Designing a minibinder for Ophiactidae hemoglobin

The target is hemoglobin from Ophiactidae, or possibly one domain of it: MVISADEKNLIRSSWFTVYSGDRFQVGVDVFTNFFKAYPAYVDLFPSLKGVSNPAGSTQLRGHAIRVITGINYFVDALDEDKSIVDEMLNNMARSHKPRGLTREHFAQFAPVLFDSVGVSGAARDAWTKYYNKIADGLFEKMAKL

The starting binder has 68 residues: MLTVEEFLEQLKERYGLSDEEVKLVAYNMYAEFKDEREEMGYSEEDLEENPDEAWELFQEYFEENMWF

Backbone model:
């Protein structure tokens, strides 16, 4: 699926607003909301074992930093060589397969992320397109492991 | 093999993180690393008895798993 120049610009501009602000708190908020919607999904996160209040924990903030940094790299990769994106997806596949991540888990995360980032309309459509492209690549690689 | 301090400095530069942020990431990832080793039958005591090997394995884990 081809992402147009206009769609890429919508993704980059909406992301810049997030990344120039309190970006890692946005990440904490995303996961806090995700666990409110899907309490059992805390079990997918080994670093949260035994953490009684994930939302206030240093473990969740550490994970949020990883995720926000990773999203930023995917946004930067919108115009990058396919081999760079492919390596990023290989790494994601290796890290998520042992945790039992399913396509459904990954798909359920998207609206929580988009709501917390504050994207709607055309920007949300562009983000959805890119997210689904990433998901397709990720789960293709996970199936081959 | 890098020292802990050398490794953290490389990560700060590579990912644009502060001292505190890179430590939070490292703690988060080390908790994952330990959990995976326990699932494979390696105890925390086994890691403590072989600190240089544990450190090398963690650096490799970090490089492969930082993304999400």
């Amino acid at each position: 699926m081809v992402i147009s120049a206009d769609e890429k610009n919508l993704i980059r501009s909406s992301w810049f607003t997030v990344y120039s602000g309190d970006r890692f708190q946005v990440g904490v908020d995303v996961f806090t909301n995700f666990f409110k919607a899907y309490p059992a999904y805390v079990d997918l996160f080994p670093s949260l074992k035994g953490v009684s209040n994930p939302a206030g924990s240093t473990q969740l903030r550490g994970h949020a930093i990883r995720v926000i940094t990773g999203i930023n790299y995917f946004v930067d990769a919108l115009d990058e060589d396919k081999s760079i994106v492919d390596e990023m997806l290989n790494n994601m596949a290796r890290s998520h397969k042992p945790r039992g991540l399913t396509r459904e888990h990954f798909a359920q995360f998207a609206p929580v992320l988009f709501d917390s980032v504050g994207v709607s309309g055309a920007a949300r459509d562009a983000w959805t397109k890119y997210y689904n492209k990433i998901a397709d690549g990720l789960f293709e690689k996970m199936a081959k492991l | 093999m890098l020292t802990v301090e050398e490794f953290l400095e490389q990560l700060k530069e590579r990912y644009g993180l502060s001292d505190e942020e890179v430590k939070l990431v490292a703690y988060n990832m080390y908790a994952e690393f330990k959990d995976e080793r326990e699932e494979m039958g390696y105890s925390e005591e086994d890691l403590e008895e072989n600190p240089d090997e544990a450190w090398e394995l963690f650096q490799e884990y970090f490089e492969e798993n930082m993304w999400f």

All structures and binding effects described here are inferred by computation, not observed in experiments.

What does Arg14Lys do in the binder's first helix?

Prediction: The variant ranks level with the starting design, which remains the template, the best design so far. Arg14 only grazes target Tyr73 and lysine makes no lasting contact, so little seems to be at stake.

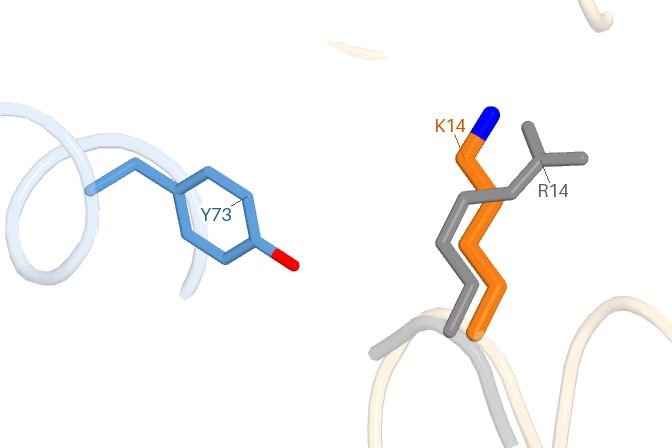
Arg14Lys beside target Tyr73, with the old side chain gray, the new one orange and target residues blue. The close-ups each come from a single predicted structure, whose polar contacts are dashed; the text goes by what most predictions agree on, which may be fewer bonds.

What about Trp67Pro, in the binder's tail?

Prediction: It ranks higher and becomes the template. Proline keeps tryptophan's contacts with target Gly70 and Tyr73 and adds Arg66 and Thr69. Its backbone hydrogen-bonds to target Arg66, while binder Asn65 and Met66 stop doing so. The rigid ring may help seat the tail.

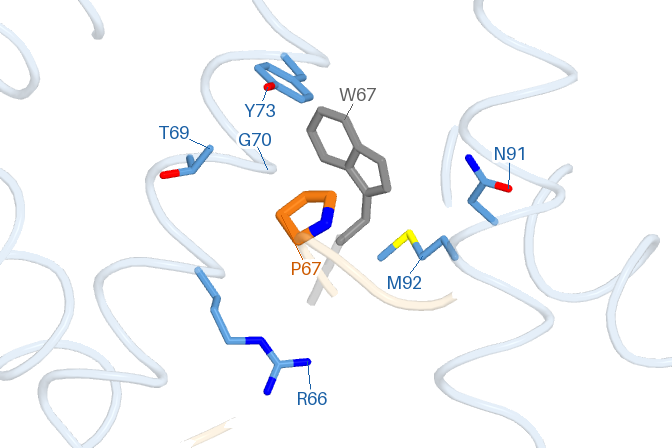
Trp67Pro with target Arg66, Thr69, Gly70 and Tyr73.

How do Met29Ser and Glu39Tyr fare together in the second helix?

Prediction: The pair ranks far lower, with no reliable binding arrangement. In the template, Met29 lies against target Arg66, while Glu39 has no steady contact. Losing methionine's packing could matter, but either substitution may be responsible.

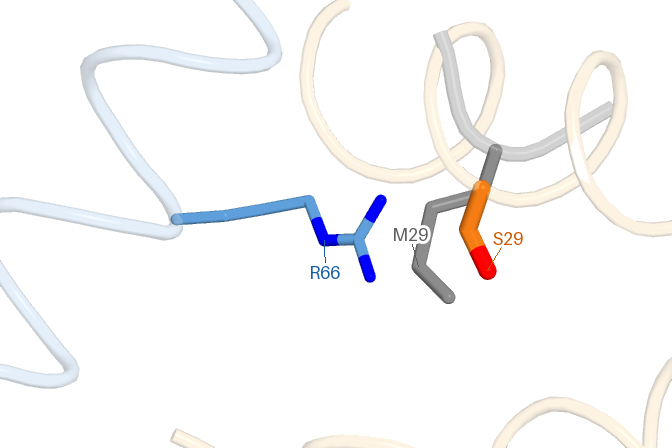
Met29Ser beside target Arg66.

What happens with Phe68Leu, at the binder's last residue?

Prediction: The rank is about the same, and the template stays. Phenylalanine meets target Gly70, Phe74, Met92 and His96; leucine meets Val67, Gly70 and Met92. Backbone hydrogen bonding moves from target Arg66 and Arg99 to Ser95. This largely hydrophobic pocket apparently accepts either side chain.

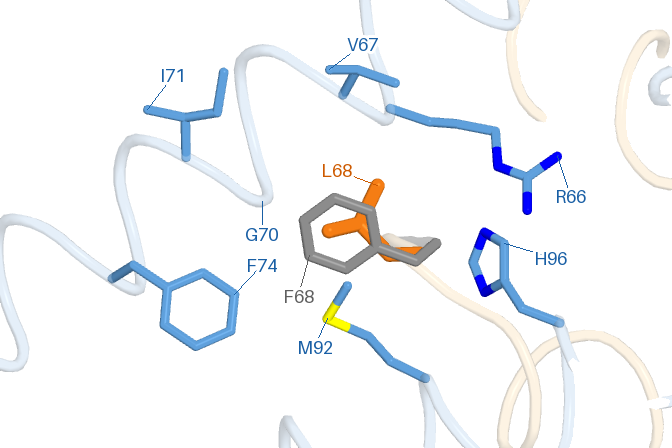
Phe68Leu among target Val67, Gly70, Phe74, Met92 and His96.

And Pro67Phe, one position earlier?

Prediction: It ranks alongside the template and is not adopted. Phenylalanine covers target Thr69, Gly70 and Tyr73, as proline does. Backbone hydrogen bonds to target Arg66 shift from binder positions 67 and 68 to 65 and 66, suggesting the tail has two workable arrangements.

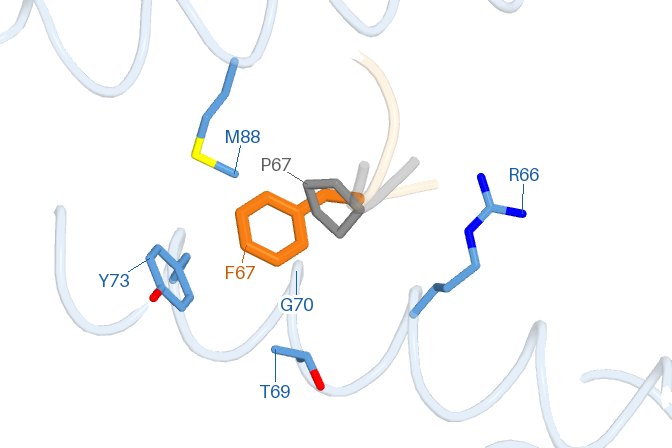
Pro67Phe with target Arg66, Thr69, Gly70 and Tyr73.

What is the effect of Leu24Phe in the second helix?

Prediction: This variant ranks lower. Both side chains touch target Thr58, Arg61 and Ile65, so the ring gains no partner, and binder Asn65 loses target Ser95. The extra bulk may hinder close seating of the helix.

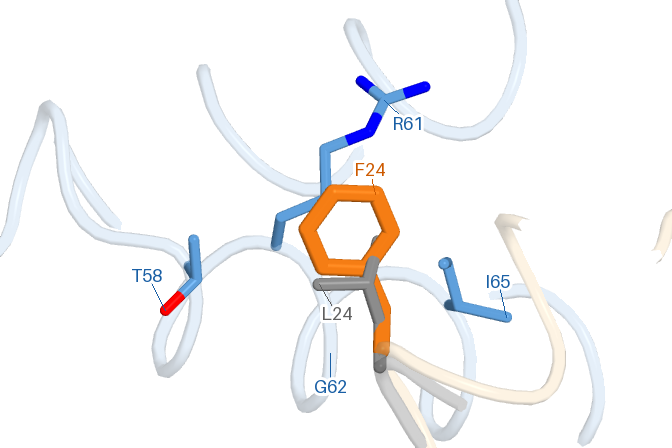
Leu24Phe facing target Thr58, Arg61 and Ile65.

What about Asn28Phe, one turn along?

Prediction: It ranks far lower, and its placement is uncertain. Asn28 hydrogen-bonds to target Ser47, Gln59 and Arg66 while resting against Gly62 and His63. A phenyl ring cannot make those bonds and probably crowds the site.

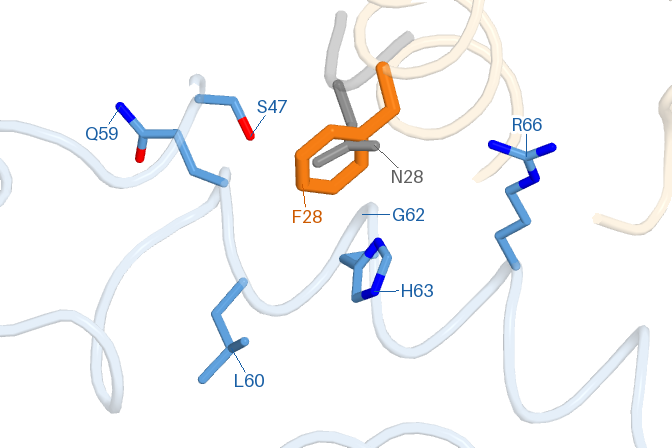
Asn28Phe among target Ser47, Gln59, Gly62, His63 and Arg66.

How does Tyr27Met combine with Met66Gln?

Prediction: Together they rank lower. Position 27 loses its contact with target Gln59, and binder Asn28 loses its hydrogen bonds to that residue. In the tail, position 66 trades target Arg66 for Asn91. The two substitutions' effects cannot be separated.

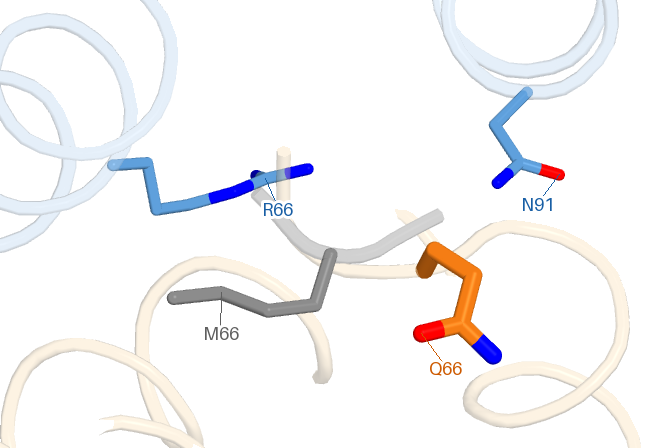
Met66Gln with target Arg66 and Asn91.

What does Tyr15Gln do in the first helix?

Prediction: The rank falls far lower. Glutamine still touches target Thr69 and Tyr73, so its own contacts do not explain the drop. However, binder Met66 loses target Arg66, and binder Pro67 loses its hydrogen bond there and its contact with Thr69. The aromatic ring may support the tail's position.

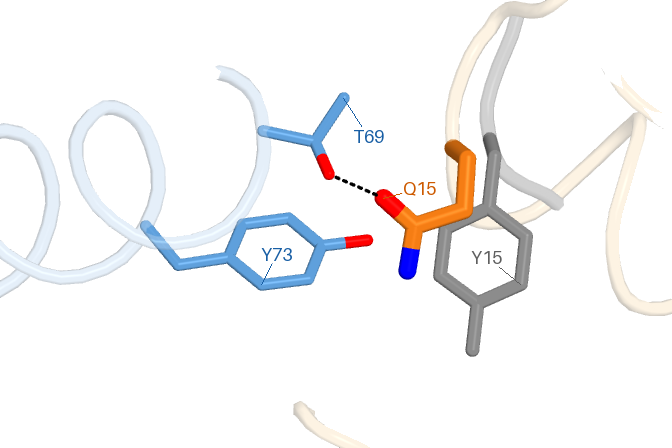
Tyr15Gln beside target Thr69 and Tyr73.

What happens when Tyr27Ala accompanies Asn28Tyr?

Prediction: The variant ranks lower. Ala27 no longer reaches target Gln59. Tyr28 hydrogen-bonds to target His63 but gives up asparagine's bonds to Ser47, Gln59 and Arg66. Binder Asp35 also loses its salt bridge to target Lys49, so the ring seems to fit at some cost.

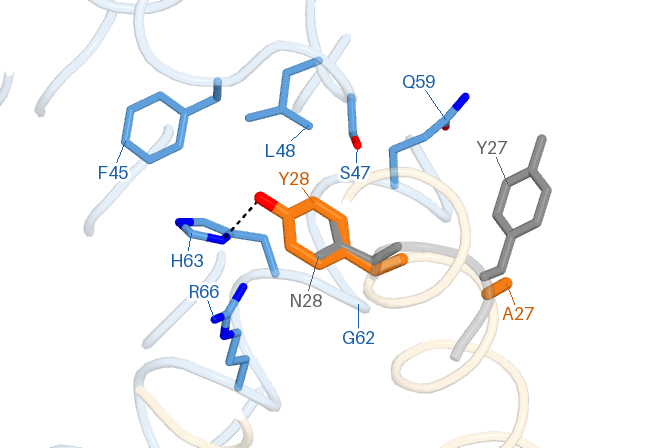
Asn28Tyr and Tyr27Ala near target Ser47, Gln59, His63 and Arg66.

And Asn28Tyr alone?

Prediction: It ranks far lower, and no dependable complex emerges. As with phenylalanine, a large ring replaces asparagine's polar network. Comparison with the previous variant suggests that alanine at binder position 27 partly relieves the penalty, perhaps by making room.

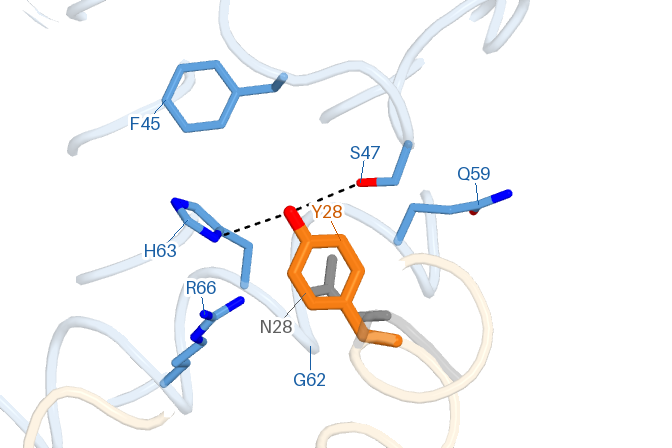
Asn28Tyr among target Ser47, Gln59, Gly62, His63 and Arg66.

How do Arg14Met and Phe68Ser fare?

Prediction: They rank far lower. Met14 gains a backbone hydrogen bond to target Tyr73, but Ser68 leaves phenylalanine's pocket and merely brushes target Glu87 and Asn91. Binder Asn28 also loses its bonds to target Gln59. Emptying the hydrophobic pocket is a plausible cause, though it is not tested alone.

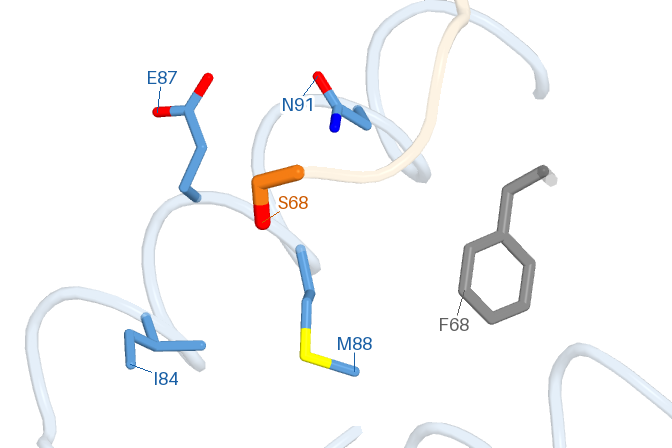
Phe68Ser near target Glu87, Met88 and Asn91, with the old binder overlaid on the new pose.

What comes of Leu24Ala, Pro51Ala and Met66Phe together?

Prediction: This variant ranks higher, and all three enter the template. Ala24 keeps only target Arg61, while binder Glu20 gains a salt bridge to that arginine and binder Tyr27 reaches target Thr58. Phe66 adds target Thr69 to its Arg66 contact. Position 51, in the fourth helix, has no steady contact either way.

Some packing is lost, including binder Tyr15 against target Tyr73. A closer helix or broader tail contact could explain the gain, but no substitution can be singled out.

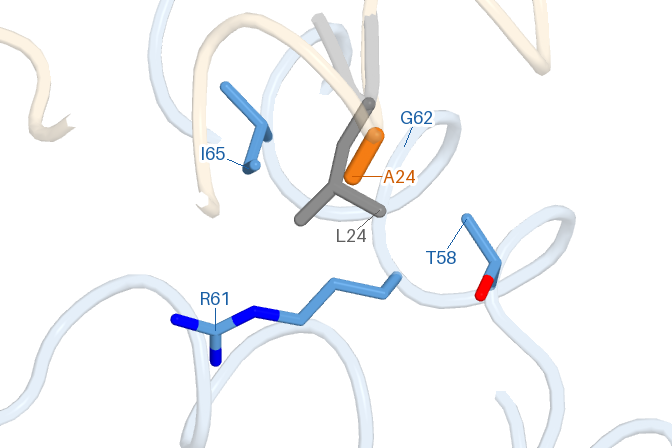
Leu24Ala facing target Thr58, Arg61 and Ile65.

What about Val25Asp, Tyr27His and Ala31Ser, all in the second helix?

Prediction: The combination ranks far lower, without a trustworthy docking position. In the template, Val25 meets target Ile65, Tyr27 meets Thr58 and Gln59, and Ala31 meets Ser47. A charge beside hydrophobic Ile65 is a likely problem, although all three contacts are at risk.

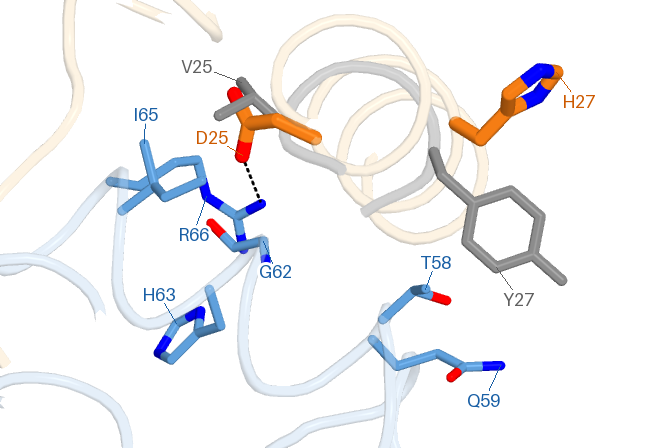
Val25Asp and Tyr27His near target Thr58, Gln59 and Ile65.

How does Tyr27Val pair with Asn28Glu?

Prediction: The pair ranks higher and is carried into the template. Valine keeps tyrosine's contacts with target Thr58 and Gln59. Glutamate retains the hydrogen bond to target Ser47, gives up one to the Gln59 backbone, adds one to His63 and forms a salt bridge with Arg66. That charge pairing plausibly helps, though valine may share the credit.

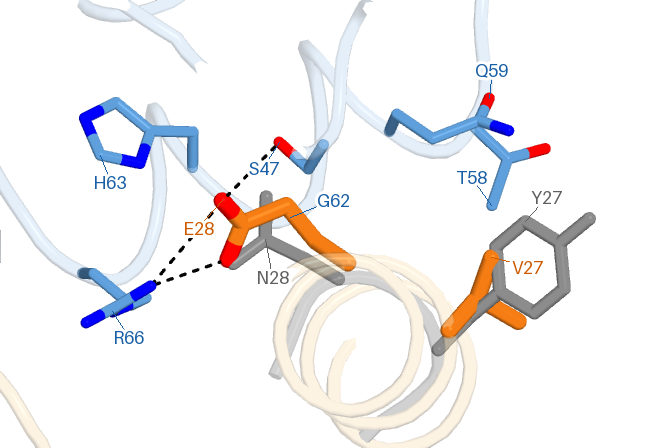
Asn28Glu and Tyr27Val with target Ser47, Thr58, Gln59, His63 and Arg66.

What do Leu17Tyr, Glu21Tyr and Glu32Asn do together?

Prediction: They rank far lower, leaving the binding mode unresolved. Leu17, in a loop, and Glu21, in the second helix, normally cover target Phe24 and Ile65, where two tyrosines may be too bulky. The substitutions also remove the charges that pair Glu21 with target Arg61, and Glu32 with target Arg66 and Arg99.

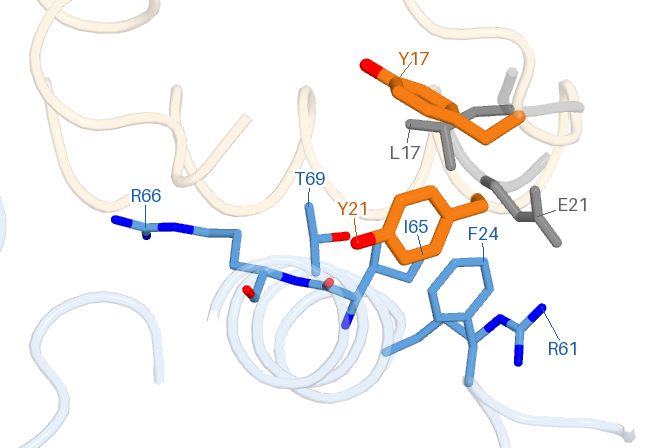
Glu21Tyr and Leu17Tyr near target Phe24, Arg61 and Ile65, with the variant overlaid on the earlier design's pose.

What does Glu21Asp do?

Prediction: The rank barely changes, so the template keeps glutamate. Aspartate preserves the salt bridge to target Arg61 and the Ile65 contact but misses Phe24. Binder Glu20 and Ala24 lose target Arg61. A shorter acid appears adequate here.

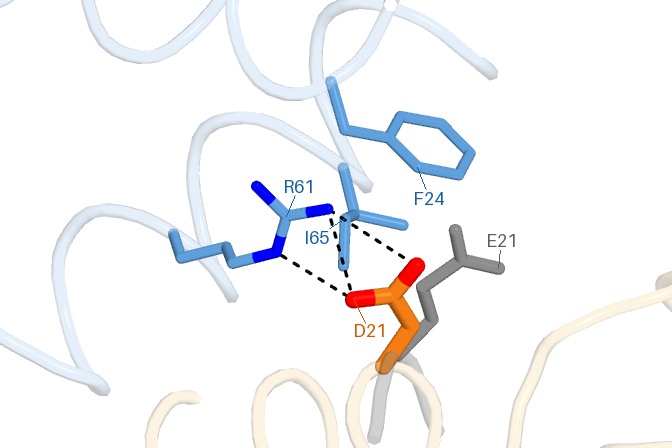
Glu21Asp with target Phe24, Arg61 and Ile65.

How do Asp35Tyr and Glu36Trp fare, further along the second helix?

Prediction: This variant ranks far lower. Tyr35 still touches target Pro46 and Lys49 but cannot keep aspartate's salt bridge to the lysine. Position 36 has no steady contact before or after. The binder shifts, and its Met29 and Phe66 lose target Arg66. Lost charge, added bulk or both may be responsible.

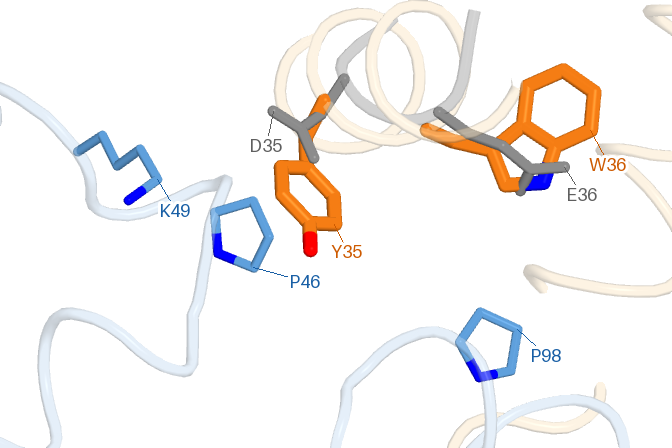
Asp35Tyr and Glu36Trp near target Pro46, Lys49 and Pro98.

Which design is best overall?

Prediction: The template carrying Leu24Ala, Tyr27Val, Asn28Glu, Pro51Ala, Met66Phe and Trp67Pro ranks far higher than the start, with a confidently modelled interface.

Its sequence is: MLTVEEFLEQLKERYGLSDEEVKAVAVEMYAEFKDEREEMGYSEEDLEENADEAWELFQEYFEENFPF

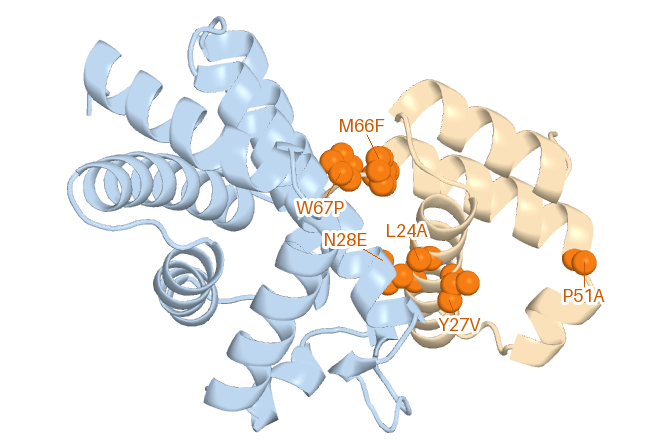
The final complex, with the target pale blue, the binder pale orange and side chains that differ from the start as orange spheres.

What does this target want from a binder?

The predictions favor a second helix that offers acids to the target's positive charges: Glu20 and a glutamate or aspartate at 21 for Arg61, Glu28 for Arg66, Glu32 for Arg66 and Arg99, and Asp35 for Lys49. Binder Leu17 and Val25 supply hydrophobic contact with target Ile65, Met29 lies against target Arg66, and compact residues occupy binder positions 24, 27 and 31.

In the binder's tail, they favor Phe66, proline or phenylalanine at 67 against target Thr69, Gly70 and Tyr73, and phenylalanine or leucine at 68 in the pocket by target Met92. Binder Tyr15 seems worth keeping, although it makes no steady contact in the final model.

They disfavor phenylalanine at binder position 24, phenylalanine or tyrosine at 28, and glutamine at 15. On the less certain evidence of combined substitutions, they also argue against a charge at 25, serine at 29 or 68, and removing the acids that form salt bridges.